# A nanobody against a helical face of an MmcQ/YjbR protein

The surface covered in this study belongs to a bacterial DNA-binding protein of the MmcQ/YjbR family. It is mostly helical, with adjoining loop residues, and it mixes acidic side chains with nonpolar ones such as leucine and methionine.

Target sequence: MVTRSDVLRYAEENYKTISEHLWDKFPSYEVLRHKHNKKWYAIIMNVPKNKVGLEGDEVIDILDIKCEPEMVAPLSSREGFSRAYHMNKEHWLTVILDGTVSDEEIYSLIDTSYEMTK

Starting nanobody: QVQLVESGGGSVQAGGSLRLSCVASGDTPRLKLSGWFRQAPGKEREGVAALDRVLGFPYYADSVKGRFTVSLDNAKNTVYLQMNSLKPEDTALYYCAALTRVNVDWLKPEVYDYWGQGTQVTVSA

In silico complex, binder last:
């Protein structure tokens, strides 16, 4: 199961990214962005389940990543994915960090978003 | 190190079908994308189809959409290209290719790390 901490460590180890907290109102939201062009490639947020198509109001961690538009619709219909929370829904995708999506898939999606935005 | 070996090429009449196979051996868990390319005499090598091996997402050139299907059998480490409704303009030497990076332009031959030797497909009118 990939957690928020695993994502942050992956980004630091592989891309030398240190997350940034860009909203005073949401101190646990963490942005991963490129140093050179300042483009965002991932955002970690904690949101109620009912904001991402699940039942209940339990707060869970989600990962938003940038995704090619033609892949957004097919992927967002798979279990563990949702249309992007907060970010542009044509270009971003939400991954729920509850163990449903495999480690390999999550890291591949992060790598893809990183490469798209550099 | 990864080795790729194509098979399944041959001659067929227009409207026919062929299935190409690409068997991968070696360090195959590192492969992220498999691609199929073709090269007709006097032409540049062109991308035909590709498959994201992690997410299972296929890509196709416009000229083959609806006629060709790419798939993967993980147990056999084999990528297939099913070619239906073949046309004389599909005649070419077909190559399988693979790479270990994500989010590259799958159409560009230069991004691929590993290549097969090619298998000939000939479609008669």
């Amino acid at each position: 199961m990939v957690t928020r901490s695993d994502v942050l460590r992956y980004a630091e180890e592989n891309y030398k990214t240190i997350s940034e907290h860009l909203w005073d109102k949401f101190p646990s939201y963490e942005v991963l962005r490129h140093k050179h062009n300042k483009k965002w490639y991932a955002i970690i947020m904690n949101v109620p389940k009912n904001k991402v198509g699940l039942e209940g109001d339990e707060v869970i961690d989600i990962l938003d990543i940038k995704c090619e538009p033609e892949m957004v619709a097919p992927l967002s219909s798979r279990e563990g994915f949702s249309r992007a929370y907060h970010m542009n829904k044509e270009h971003w995708l939400t991954v729920i960090l509850d163990g449903t999506v495999s480690d390999e898939e999550i890291y591949s999606l992060i790598d893809t978003s990183y490469e798209m935005t550099k | 190190q990864v080795q790729l070996v194509e098979s399944g090429g041959g001659s067929v009449q227009a409207g026919g079908s062929l299935r190409l196979s690409c068997v991968a051996s070696g360090d195959t868990p590192r492969l992220k994308l498999s691609g199929w390319f073709r090269q007709a005499p006097g032409k540049e090598r062109e991308g035909v189809a590709a498959l994201d091996r992690v997410l299972g997402f296929p890509y196709y050139a416009d000229s083959v959409k609806g006629r060709f299907t790419v798939s993967l059998d993980n147990a056999k480490n084999t990528v297939y290209l099913q070619m239906n409704s073949l046309k004389p303009e599909d005649t070419a030497l077909y190559y399988c290719a693979a790479l270990t990076r994500v989010n590259v332009d799958w159409l560009k031959p230069e991004v691929y790390d590993y290549w097969g030797q090619g298998t000939q497909v000939t479609v008669s009118a």

Residues are numbered sequentially along each chain, without an antibody numbering scheme. Every structure and outcome here comes from computational prediction, and none from an experiment. Each candidate is built from the best design so far, called the reference, and compared with it. Substitutions are always in the nanobody, whose starting form the model cannot place on the target with confidence.

## The CDR loops and position 103

The first candidate combines K32L in CDR1, L55R and F57V in CDR2, and N103T in CDR3, and is less likely to bind, by the model. Its placement is as uncertain as that of the starting design, so no contacts can explain the difference. The starting design remains the reference.

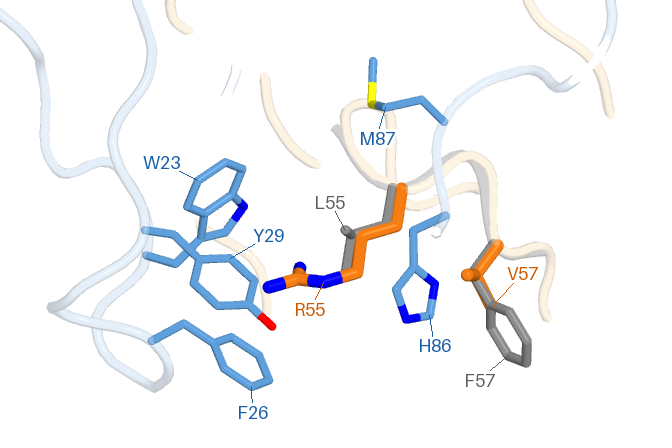
L55R and F57V near target W23, F26, Y29, H86 and M87, with the old binder laid onto the new pose; old side chains are gray, new ones orange and target residues blue. The close-ups each come from a single predicted structure, whose polar contacts are dashed; the text goes by what most predictions agree on, which may be fewer bonds.

N103Y alone is expected to give a far stronger binder, and becomes the reference. Where the asparagine had no reliable position, the tyrosine hydrogen-bonds to target E68 and lies against E68, T112, E115 and M116. A broad ring ending in a hydroxyl plausibly suits this mixed patch, offering both nonpolar surface and a partner for a carboxylate.

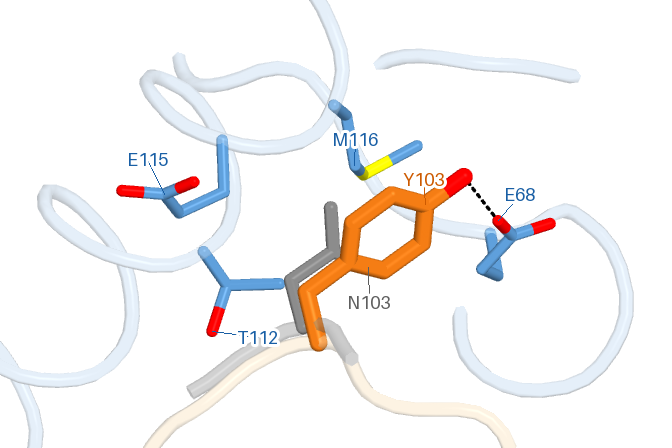
N103Y with target E68, T112, E115 and M116.

With V102I and Y103Q together, the nanobody is much less likely to bind, by the model, and neither is kept. Isoleucine retains the valine's contacts with target D111 and T112 but loses E115, while glutamine holds none of the tyrosine's contacts. Losing the ring is a plausible cause, although the two effects cannot be separated.

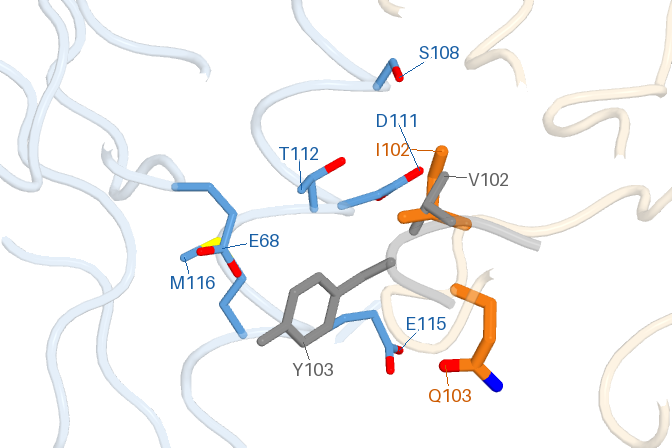
V102I and Y103Q with target E68, S108, D111, T112, E115 and M116.

## CDR2 and the neighbouring loops

G56I, in CDR2, is expected to make a stronger binder and is carried forward. The glycine only grazes target R78, whereas the isoleucine forms a backbone hydrogen bond with it. Since the bond involves the main chain, the branched residue may help by restricting a flexible loop. In this new reference, CDR3 sits more lightly on the target: Y103 just brushes T112, and V102 rests against D111.

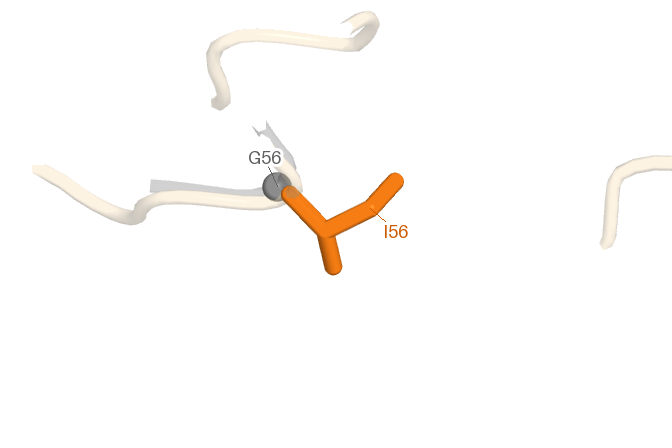
G56I, with no target residue close enough to be drawn.

The CDR1 substitution K32G yields what is expected to be a much weaker binder, and is dropped. Neither residue touches the target consistently, but the nanobody's V102 loses its contact with target D111. The effect therefore appears indirect, perhaps because glycine loosens the structure that supports CDR3.

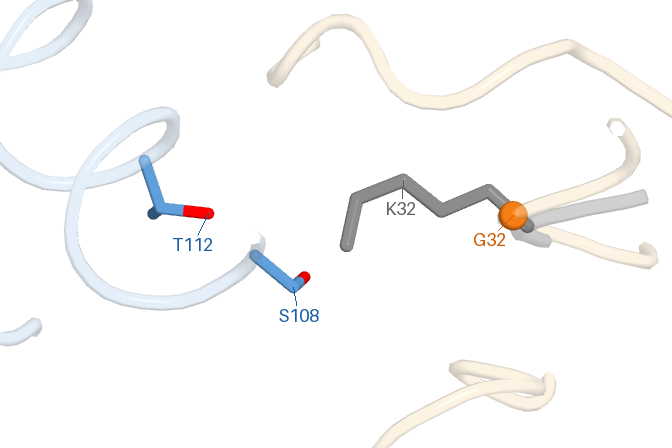
K32G with target S108 and T112.

A candidate carrying P29Y, V54K, V102N and V104R is far less likely to bind, by the model, and is set aside. Position 29 loses its faint touch on target E104. At 54, valine lies against target E104, E105 and S108; lysine gives up E105 but forms a salt bridge with E104. N102 keeps D111, adds E115 and hydrogen-bonds to target Y15, while R104 reaches E115, where valine had no steady partner. The nanobody's L55 and F57 also gain contacts, with S108 and L75 respectively. These gains do not explain the outcome, and they show that a new salt bridge does not guarantee a better design.

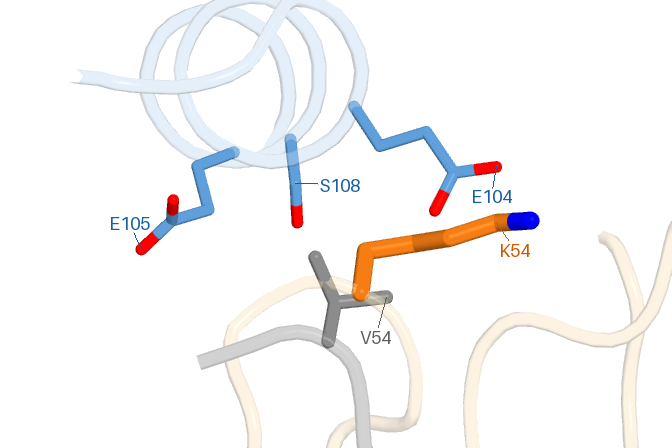
V54K with target E104, E105 and S108.

Y103F is expected to be a weaker binder than the reference, so tyrosine stays. Both rings only skim target T112, leaving the contacts uninformative. The chemical difference is the hydroxyl, which suggests that a polar tip is useful near this acidic surface even without a steady hydrogen bond.

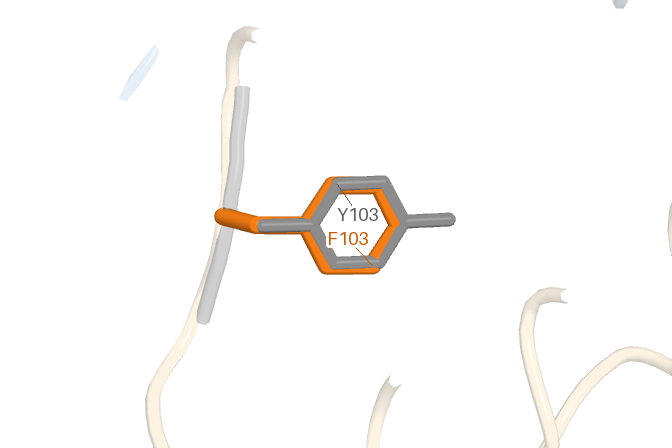
Y103F, with no target residue close enough to be drawn.

The model also rates L55F as less likely to bind, and leucine is retained. Leucine sits against target E105 and L109 and makes a backbone hydrogen bond to R78. Phenylalanine preserves all of this and extends to M71 and L75, but the neighbouring I56 loses its own bond to R78. The larger ring may gain nonpolar contact at the cost of displacing the loop.

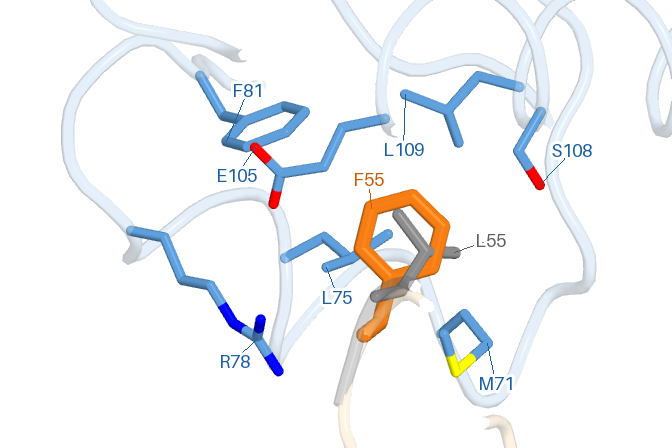
L55F with target M71, L75, R78, F81, E105, S108 and L109.

Pairing K32R with Y103W gives a candidate expected to bind more weakly, and the reference stands. Arginine forms a salt bridge with target D111 that the lysine does not, while tryptophan, like tyrosine, makes only glancing contact with T112. The contacts do not account for the decline, and neither substitution is tested alone.

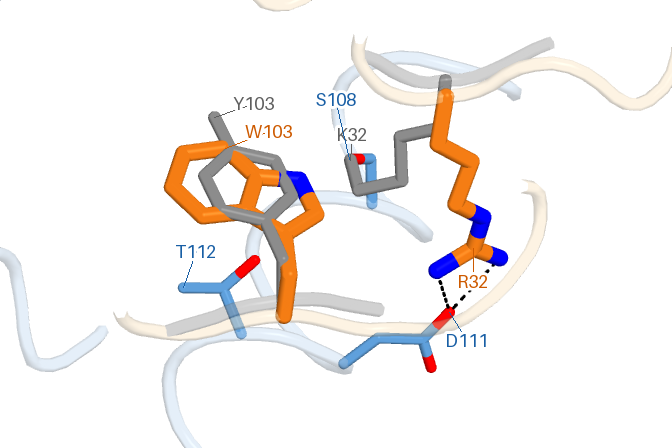
K32R and Y103W with target S108, D111 and T112.

## Positions 54 to 59 and 102 to 106

V54A, L55Q, Y59H and V104K together leave the nanobody much less likely to bind, by the model, and are discarded. The complex can no longer be modelled with confidence. In the reference, V54 and L55 lie on the target helix spanning E104 to L109, Y59 grazes target E70 and M71, and V104 has no stable partner. Shrinking one nonpolar side chain and making its neighbour polar could undermine the CDR2 contact, though the other substitutions may contribute.

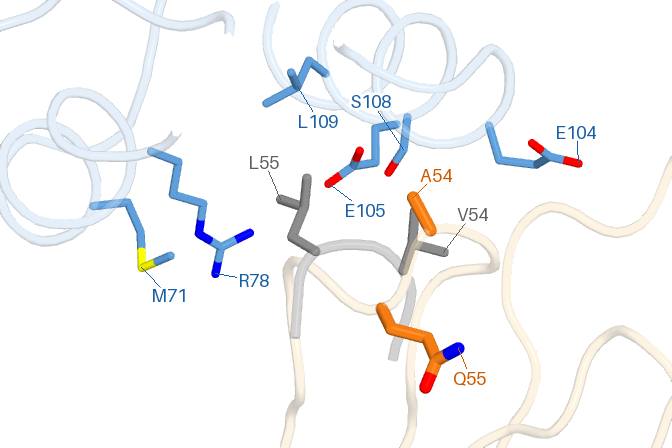
V54A and L55Q with target M71, R78, E104, E105, S108 and L109.

The combination of V54G, L55M, Y59K and V102A is likewise expected to be a far weaker binder, and is not adopted. Glycine loses target E104 and hardly reaches E105 and S108. Methionine keeps the leucine's contacts and adds M71, L75 and F81, yet I56 again loses its bond to R78, as it does with L55F. K59 trades the tyrosine's light contacts for a salt bridge with target E68, A102 touches E115 as well as D111, and the unchanged K32 pairs with D111. The losses in CDR2 may outweigh these gains, but no single cause is isolated.

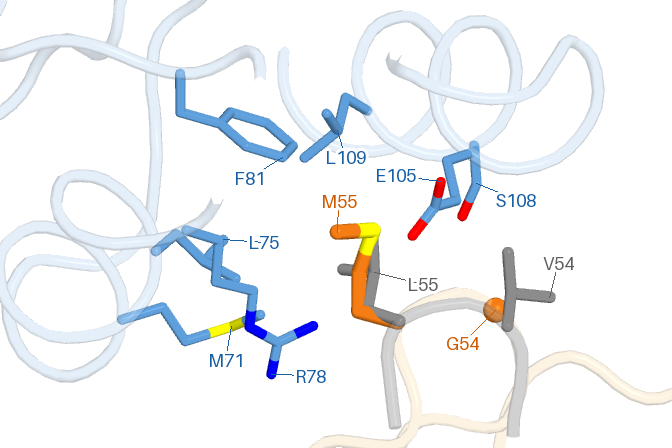
L55M and V54G with target M71, L75, R78, F81, E105, S108 and L109.

Y103A produces a candidate that the model finds less likely to bind, and it is not kept. The light touch on target T112 disappears, while the nanobody's V104 gains contact with M116. Tyrosine evidently contributes more than its sparse contacts suggest, possibly by shaping CDR3.

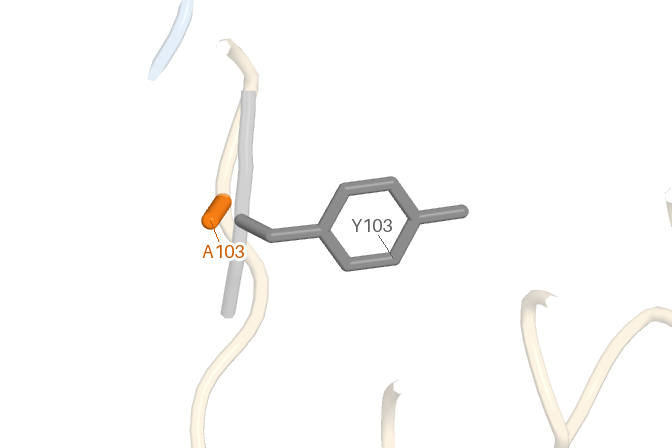
Y103A, with no target residue close enough to be drawn.

A much weaker binder is expected from V102E, which is rejected. Valine rests against target D111, whereas with glutamate the model finds no dependable arrangement of the complex. Charge repulsion is a likely reason, because the new carboxylate would lie near both D111 and E115.

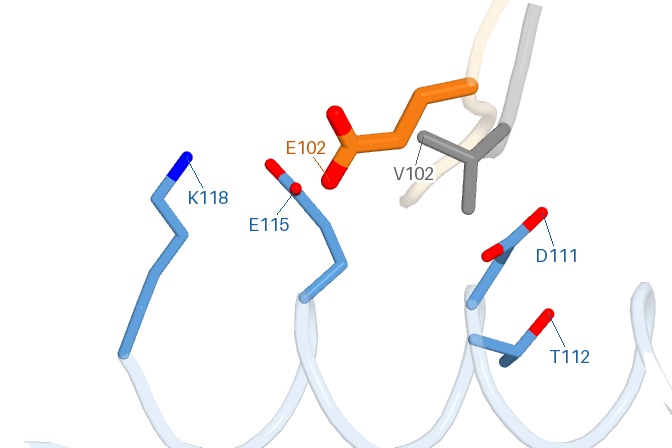
V102E laid onto the earlier design's pose, with target D111, T112, E115 and K118.

Y59F with V102T is more likely to bind, by the model, and the pair enters the reference. Phenylalanine settles against target E70 and M71, which tyrosine only grazes. Threonine extends the valine's contact from D111 to T112 and E115; it has a similar shape, with an uncharged hydroxyl that may suit these polar neighbours. Elsewhere, the nanobody's F57 gains target L75 and V104 gains M116. Both loops appear better seated, but the credit cannot be divided between the substitutions.

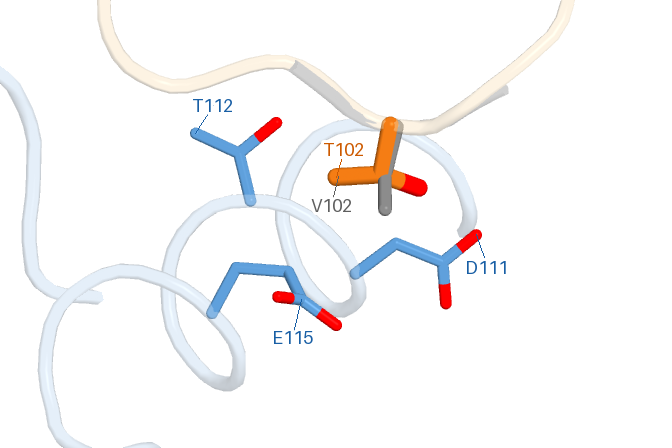
V102T with target D111, T112 and E115.

The candidate with L31I, L33Y, Y103R and W106R is expected to be a stronger binder, and all four are kept. Position 31 remains without a steady contact, and Y33 gains a faint one with target T112, while R103 loses the tyrosine's touch on that residue. R106 replaces a tryptophan's marginal contact with target E70 by a salt bridge to E68. This bridge, and the added positive charge near an acidic surface, are plausible explanations, though neither is isolated.

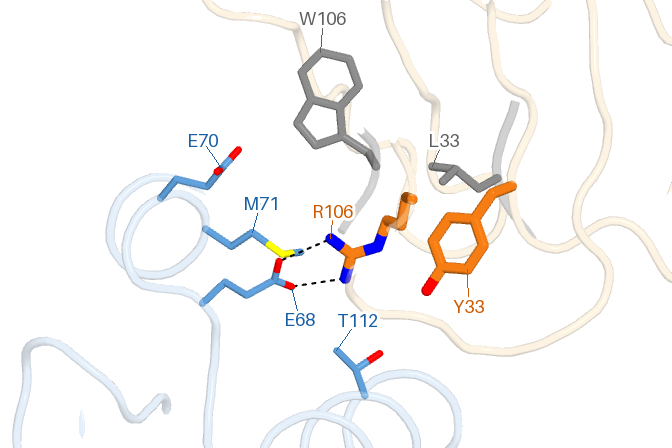
W106R and L33Y with target E68, E70, M71 and T112.

## The interface as a whole

This last reference is the best design overall. It carries L31I, L33Y, G56I, Y59F, V102T, Y103R and W106R, has a confidently predicted interface, and is expected to be a far stronger binder than the starting nanobody.

Final nanobody: QVQLVESGGGSVQAGGSLRLSCVASGDTPRIKYSGWFRQAPGKEREGVAALDRVLIFPFYADSVKGRFTVSLDNAKNTVYLQMNSLKPEDTALYYCAALTRTRVDRLKPEVYDYWGQGTQVTVSA

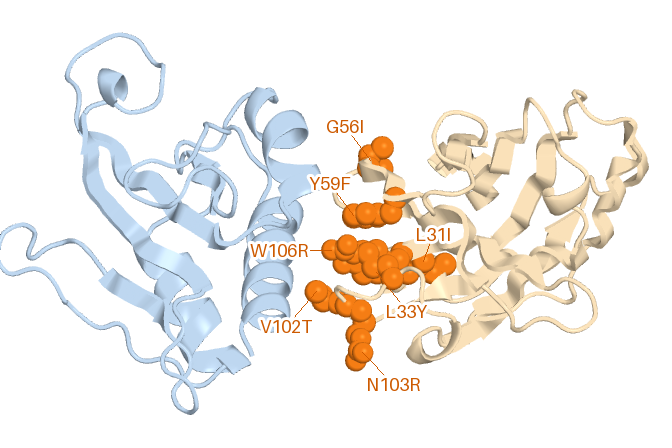
The whole final complex, with the target in pale blue, the nanobody in pale orange and side chains that differ from the start as orange spheres.

The predictions favor a nonpolar CDR2. V54 and L55 cover the target helix at E104, E105, S108 and L109, while L55 and I56 make backbone hydrogen bonds to target R78. The ring of F57 covers target M71, P74 and L75, and that of F59 lies on E70 and M71.

In CDR3, they favor a compact, uncharged threonine at 102 against target D111, T112 and E115, a nonpolar V104 against M116, and a positive R106 paired with E68, although the support for T102 and R106 comes from combined substitutions. At 103, tyrosine is preferred to asparagine, phenylalanine and alanine, yet the best design has arginine there, so a ring is not essential.

The predictions argue against a negative charge at 102, glycine at 32 and a bulky ring at 55. More tentatively, they disfavor shrinking or charging position 54. On this target, extra contacts or salt bridges are poor guides when they come at the expense of the CDR2 packing and its bonds to R78.